User: The target is the tryptophan synthase alpha chain.

Target sequence: MTTRIDRRMAKLKTEGRPALVTYFMGGDPDYDTSLSIMKALPGAGSDIIELGMPFSDPMADGPAIQAAGLRALKGGQTLVKTLKMASEFRAGDNETPIVLMGYYNPIYIYGVDRFLKDALASGIDGLIVVDLPPEMDEELCIPALKAGINFIRLATPTTDDKRLPKVLQNTSGFVYYVSMTGITGSALADTGKVAAAVNRIKGHTDLPVCVGFGVKTAEQARVIGANADGVVVGTAIVNAVANVLGPKGEKTADPAEAVATLVSGLAQGVRSARLAAAE

Starting minibinder: MSELKKMLLDYLKKFGIELSDEDIEKTYEKLLKYSGVTADMSQEEKEIYFEQAILRWLFENFH

Structure prediction before any mutation:
Amino acid sequence: MTTRIDRRMAKLKTEGRPALVTYFMGGDPDYDTSLSIMKALPGAGSDIIELGMPFSDPMADGPAIQAAGLRALKGGQTLVKTLKMASEFRAGDNETPIVLMGYYNPIYIYGVDRFLKDALASGIDGLIVVDLPPEMDEELCIPALKAGINFIRLATPTTDDKRLPKVLQNTSGFVYYVSMTGITGSALADTGKVAAAVNRIKGHTDLPVCVGFGVKTAEQARVIGANADGVVVGTAIVNAVANVLGPKGEKTADPAEAVATLVSGLAQGVRSARLAAAE
Amino acid sequence: MSELKKMLLDYLKKFGIELSDEDIEKTYEKLLKYSGVTADMSQEEKEIYFEQAILRWLFENFH
């Protein structure tokens, strides 16, 4: 069975352009505003939505995504409400793929079989669960695949050729390659590193490879998109929301409009990445 | 130096993340605690659990 993710990636391959994958935190800064952000993403140029599920655990002192999660939790966001948000989005959009991104413990507490049933019914197409290794695929990944939900796995520069087959074994939808390719040198150096990483992974799989972490600008999106099947943007979107909130959480501007403006610029970058090749 | 700490240092190097020696120790101890690693695990099991803690940390800080 094919998912919306599988169909979207196939369509974009035929069109000769990479996907723009956009992350936002469900419930940040509140449920209704967050839903308006989600609804704005496709029109702004997002090809795939990563819907973040907030979870409070004092594991790290990470500022942007952790702060977004805390704002969402303070506003009462739950996994149940996060699935409801996807269902409400589906009332107006049955085409844009949704990837739920988060953590295993809330899913385990929800009940894996009940979660998968409700996620599928809510219109979730895939999962990224950052704290489940492939050795634990019987916990969630294999049941998810049987339910018709993609399970998307992270690969990193430390994932060597011995490890890659295990990481990829039950991966579906796309591979999320995690790289801090922030522009510290020339754009050509970043292009070479992205191309080398994607080629190495493609030696092990036919799956699309989407590249993320640290993408903030249209130029970065263009550089990464030149040699990847998709570009993943997270913290820049979370920060666009945060930047229009005052010290007490009051909206100083419309967060959905701020996000749409950012995403539109990123989409222009992504769509320009392969102009010579597409022509 | 433990093999798990070497794993953290390798991730920091490959991602270009610079932390002070003090912050490296704090991060290592935090990740070790939250990974669920126990003394009776095999070295292979310890590395699997600890790597997932590192991946979660990378997501929370840099995604």

Advisor: The structures here are computer models, so every effect on binding should be read as a prediction.

User: What does L31A/F62W do in the first trial?

Advisor: It outperforms the starting design in silico and becomes the parent. In binder helix 3, W62 keeps the backbone hydrogen bond to target G214 and adds contact with target F213. Position 31, in helix 2, only grazes target M59 either way. The aromatic contact may help, though the replacements are not tested separately.

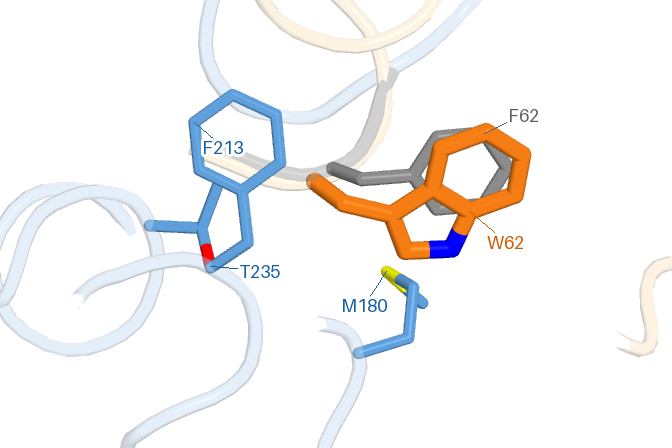
F62W near target M180, F213 and T235, with the old side chain gray, the new one orange and target residues blue. Dashes in these pictures mark polar contacts in a single prediction; the discussion ignores those that don't recur across predictions.

User: And E60S/H63F?

Advisor: This pair is predicted to be deleterious, so the parent stays. The binder's terminal H63 hydrogen-bonds to target E50 and Y176, which phenylalanine's ring cannot do, and F63 also loses contact with target Y23, I65 and F213. Binder S60 gives up glutamate's contacts with target P58 and M59 but bonds to target D57. Losing histidine's polar partners is a plausible cost.

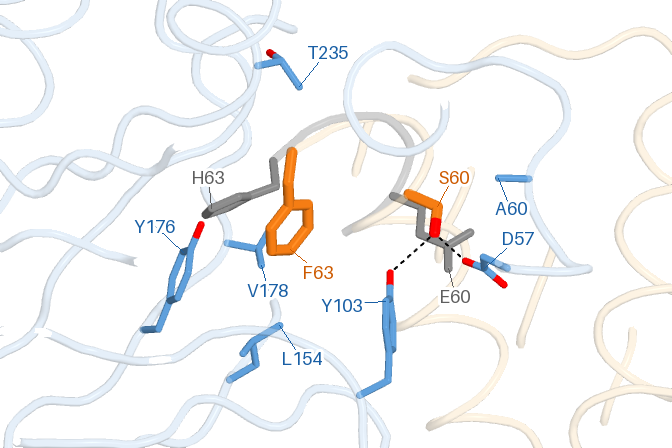
H63F and E60S with target D57, A60, Y103, Y176 and T235.

User: How does A31I/E51Y fare?

Advisor: It comes out far behind in the prediction. Binder I31 skims target M59 just as alanine does. In helix 3, E51 lies loosely by target T158 and R163, while Y51 forms a hydrogen bond to target T159. Removing a negative charge near arginine could matter, but the contacts do not explain so large a drop.

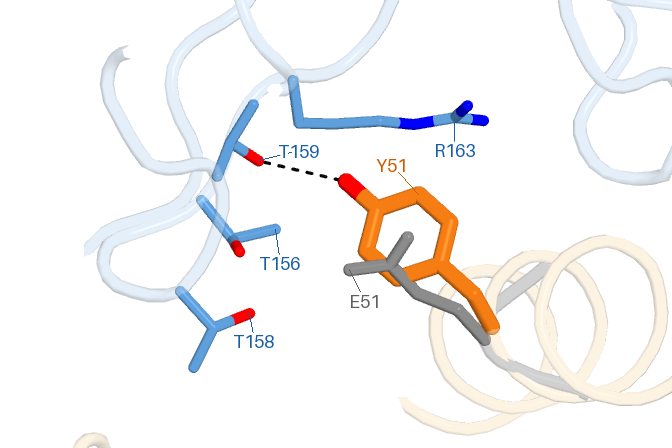
E51Y beside target T156, T158, T159 and R163.

User: What about E51S/F59L?

Advisor: It underperforms in silico. Binder S51 has no lasting contact with the target. In helix 3, F59 rests against target M101, V130 and F213; leucine keeps the methionine and valine but trades F213 for L154. A flat ring may fill this hydrophobic site better, although losing E51 could also contribute.

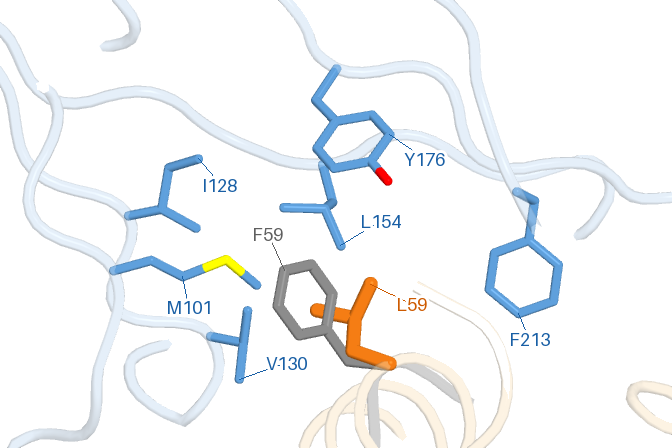
F59L among target M101, V130, L154 and F213.

User: What happens with F15Q/Y49A?

Advisor: The pair comes out behind in the prediction. In binder helix 1, F15 lies against target P157, V178 and M180. Glutamine keeps P157 but meets V178 and M180 through hydrogen bonds to their backbone. In helix 3, A49 loses tyrosine's contacts with target P133 and M136. Both replacements give up nonpolar packing, which the new bonds apparently do not repay.

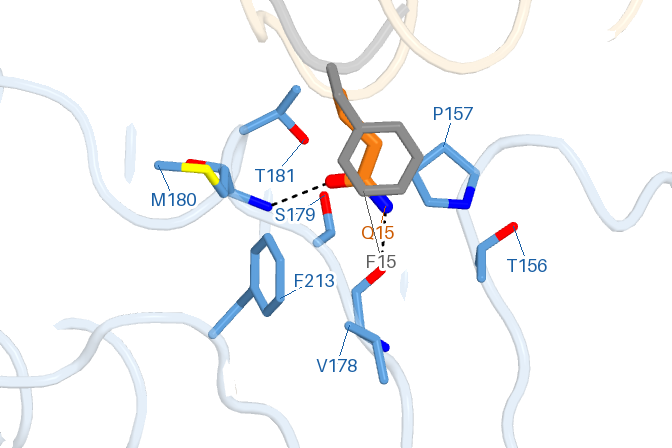
F15Q with target P157, V178, M180 and F213.

User: Next is D10E/W62G.

Advisor: This is predicted to be strongly deleterious. Binder position 10 makes no stable target contact with either acid. G62 still bonds to the backbone of target G214 but has no side chain to lay against target F213. That loss, along with glycine's tendency to loosen a helix, is the likelier cause.

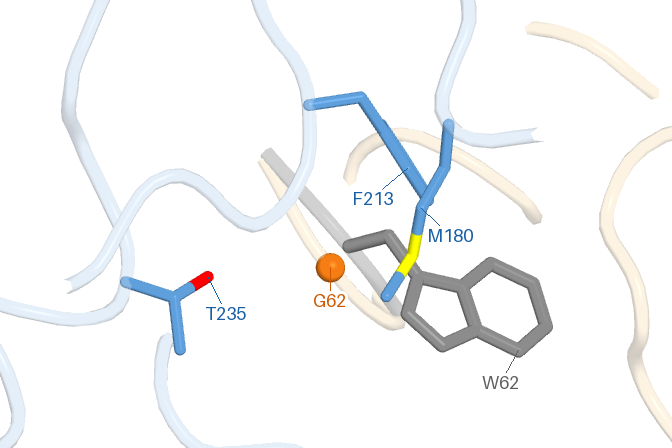
W62G near target M180, F213 and T235.

User: What does Q52R/E60S give?

Advisor: It comes out ahead in the prediction and becomes the parent. In binder helix 3, R52 moves its hydrogen bond from the backbone of target V130 to that of D131 and reaches target M136. Its charge may suit the nearby acids. Binder S60 bonds to the backbone of target D61 and G62, where glutamate bonds to M59 and A60. Serine may fit more easily beside this acidic loop. E60S also appears in the losing pair with H63F, which casts suspicion on H63F without showing that serine helps by itself.

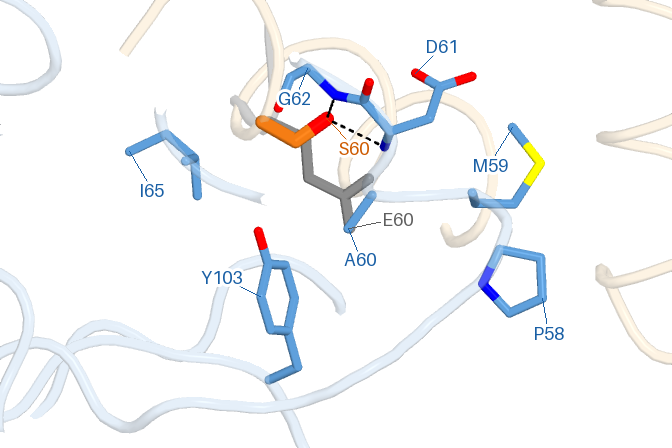
E60S beside target P58, M59, A60, D61, G62 and Y103.

User: How about F15M/Y34W?

Advisor: It underperforms the parent in silico. Binder M15 keeps much of phenylalanine's hydrophobic site, losing target T156 and gaining M180. In helix 2, W34 retains target M59 but exchanges P58 for D131, and binder K30 also loses hold of P58. Either a more flexible side chain at 15 or the disturbed loop contact could be responsible.

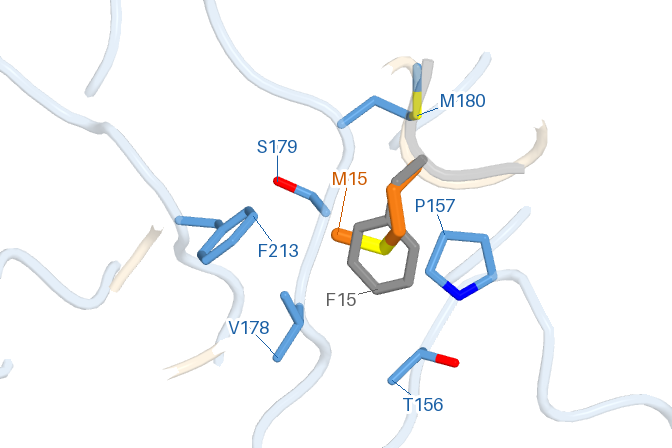
F15M among target T156, P157, V178, M180 and F213.

User: And I48V/Y49R?

Advisor: The prediction puts it far behind. Binder V48 touches target E135 as isoleucine does, but R49 loses tyrosine's contact with target M136 and finds no steady substitute. As with Y49A, the loss suggests that this patch prefers a broad ring to lean on it, though neither replacement is tested alone.

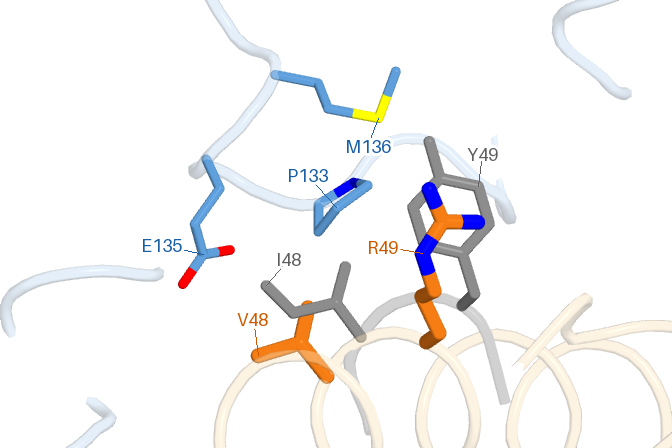
I48V and Y49R beside target P133, E135 and M136.

User: What is the outcome for K14Y/N61S?

Advisor: It underperforms by a wide margin in silico. Binder Y14 meets target P157 and T158 as lysine does, but its neighbor F15 loses target T156 and P157. In helix 3, N61 hydrogen-bonds to target D61 and touches G62, while the shorter serine only brushes that loop. Both losses may count.

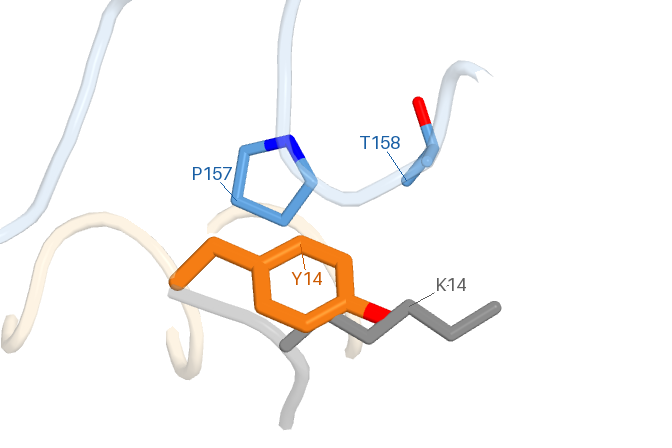
K14Y next to target P157 and T158.

User: What about L55M/W62F?

Advisor: This pair is predicted to be beneficial and is carried forward as the parent. In binder helix 3, L55 only skims target V130 and T156, whereas M55 settles against L154 and T156. Binder F62 keeps tryptophan's contacts with target M180 and F213 and the backbone bond to G214. Methionine's long, unbranched side chain may explain the gain, while the smaller ring seems sufficient at 62.

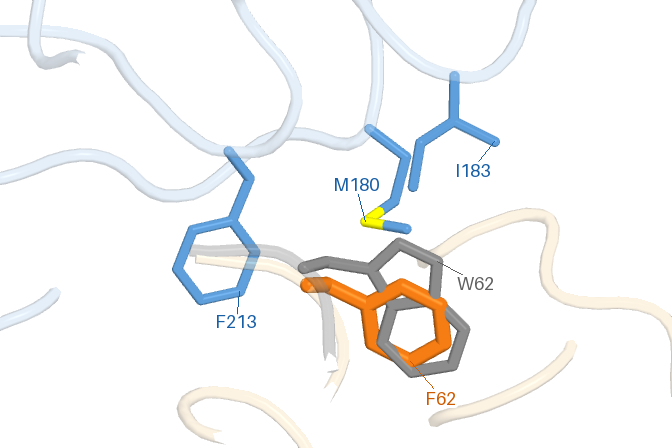
W62F with target M180, I183 and F213.

User: How does M55I/S60E compare?

Advisor: It falls far behind in the prediction. Binder I55 loses methionine's snug contact with target L154 and T156, perhaps because a branched side chain reaches less far. Binder E60 regains target P58 and M59 but gives up serine's bonds to the backbone of target D61 and G62, and puts a negative charge back beside an acidic loop.

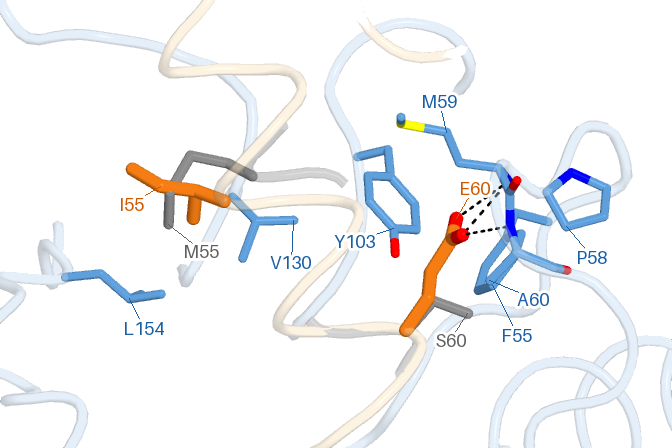
S60E and M55I with target P58, M59, A60, V130 and L154.

User: And F15L/R52K?

Advisor: It is predicted to be deleterious. Binder L15 holds target P157 and M180 but loses T156, V178 and F213. Binder K52 keeps arginine's charge and its contacts with target D131, P133 and M136, but not the hydrogen bond to D131's backbone. Even these conservative replacements seem to give up useful coverage or bonding.

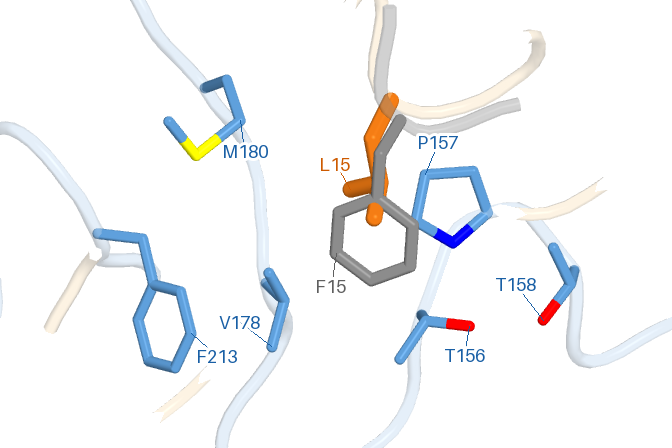
F15L among target T156, P157, V178, M180 and F213.

User: What does D10S/R52A do?

Advisor: In silico, it underperforms badly. Binder position 10 only grazes target T158 before and after. Binder A52 still touches target D131 and P133 but loses M136, the backbone hydrogen bond and the positive charge, making it the more likely source of the drop.

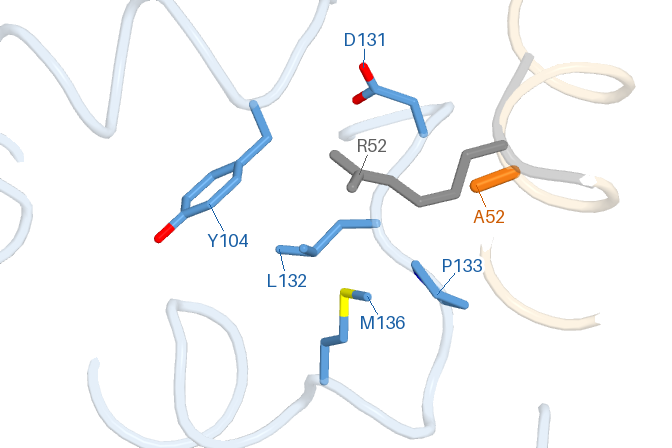
R52A beside target D131, L132, P133 and M136.

User: Next is F15V/A31H.

Advisor: The predicted effect is strongly deleterious. Binder V15 retains only target M180, losing T156, P157, V178 and F213, so valine is probably too small to span this site. Binder H31 touches target M59 as alanine does. Binder R56 also loses its salt bridge to target D131.

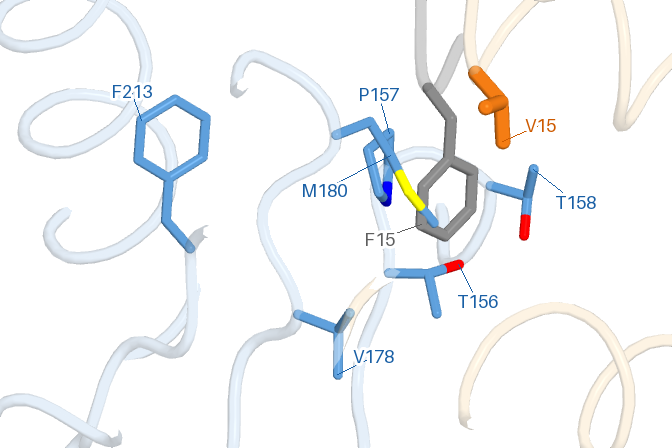
F15V with target T156, P157, V178, M180 and F213.

User: What happens with M55E/F59Y?

Advisor: It comes out far behind, and the prediction finds no reliable binding arrangement, so the new contacts are unknown. In the parent, binder M55 meets target L154 and T156, and binder F59 sits among target Y23, M101, Y103 and V130. Adding a charge and a hydroxyl to these largely nonpolar sites may be costly.

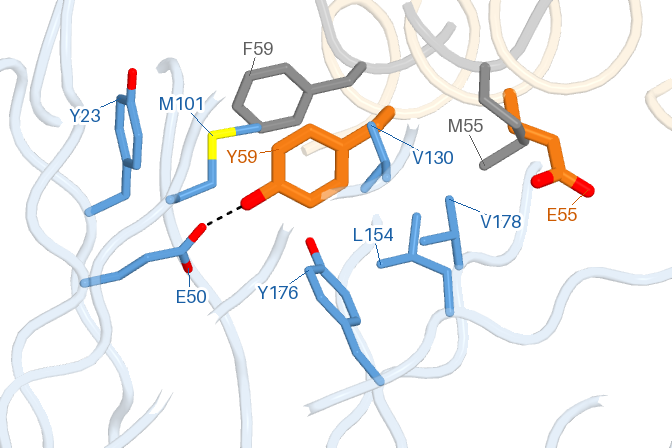
F59Y and M55E with target Y23, M101, V130 and L154.

User: And M55I/F62I?

Advisor: This pair underperforms heavily in silico. Binder I55 touches target V130 in place of L154 and T156. Binder I62 keeps target M180 but loses F213 and the backbone bond to G214. Isoleucine, branched close to the backbone, may fit both sites poorly.

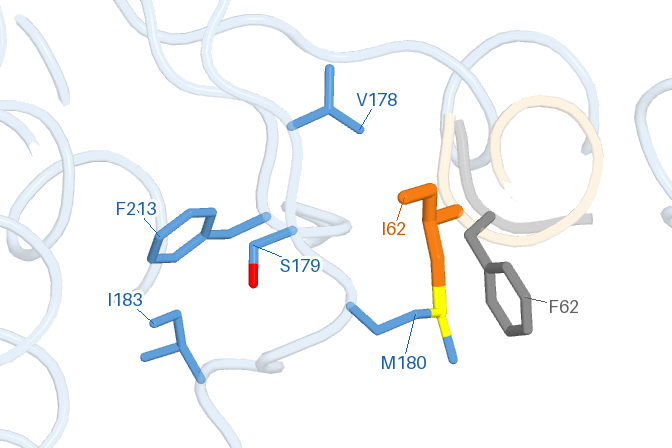
F62I near target V178, M180, I183 and F213.

User: Which design is best overall, and what does this target want?

Advisor: The best is the parent produced by L55M/W62F, which comes out far ahead of the start with a confidently predicted interface. It carries L31A/Q52R/L55M/E60S, with position 62 back to phenylalanine.

Final sequence: MSELKKMLLDYLKKFGIELSDEDIEKTYEKALKYSGVTADMSQEEKEIYFERAIMRWLFSNFH

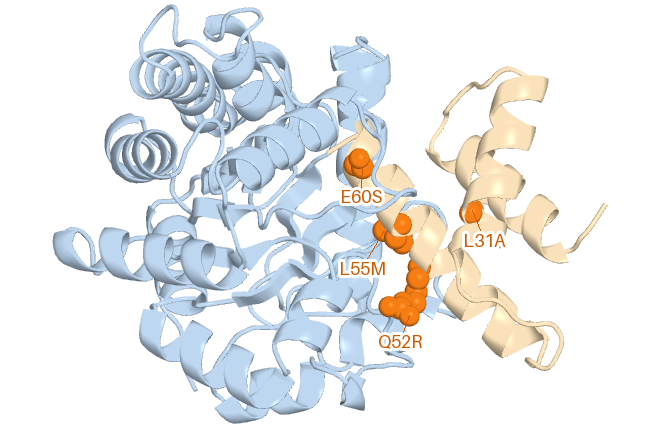
The whole final complex, with the target pale blue, the binder pale orange and side chains that differ from the start as orange spheres.

Because the replacements come in pairs, preferences at single positions are inferences. The predictions favor a hydrophobic center: binder F15 across target P157, V178, M180 and F213, binder M55 against target L154 and T156, binder F59 by target M101 and V130, and an aromatic ring at binder 62 against target F213. Binder Y49 covers target M136, and Y34 lies against target P58 and M59.

They also favor specific polar partners: binder H63 for target E50 and Y176, binder R52 for the backbone of target D131, and the small S60 and the amide of N61 for the target loop around D61. Binder K30 and R56, never replaced, form salt bridges with target D61 and with D57 and D131, respectively.

The predictions argue against giving up the rings at binder 15, 49, 59 and 62, placing isoleucine or an acid at 55, shortening R52, removing E51, or trading H63 for a ring that cannot hydrogen-bond.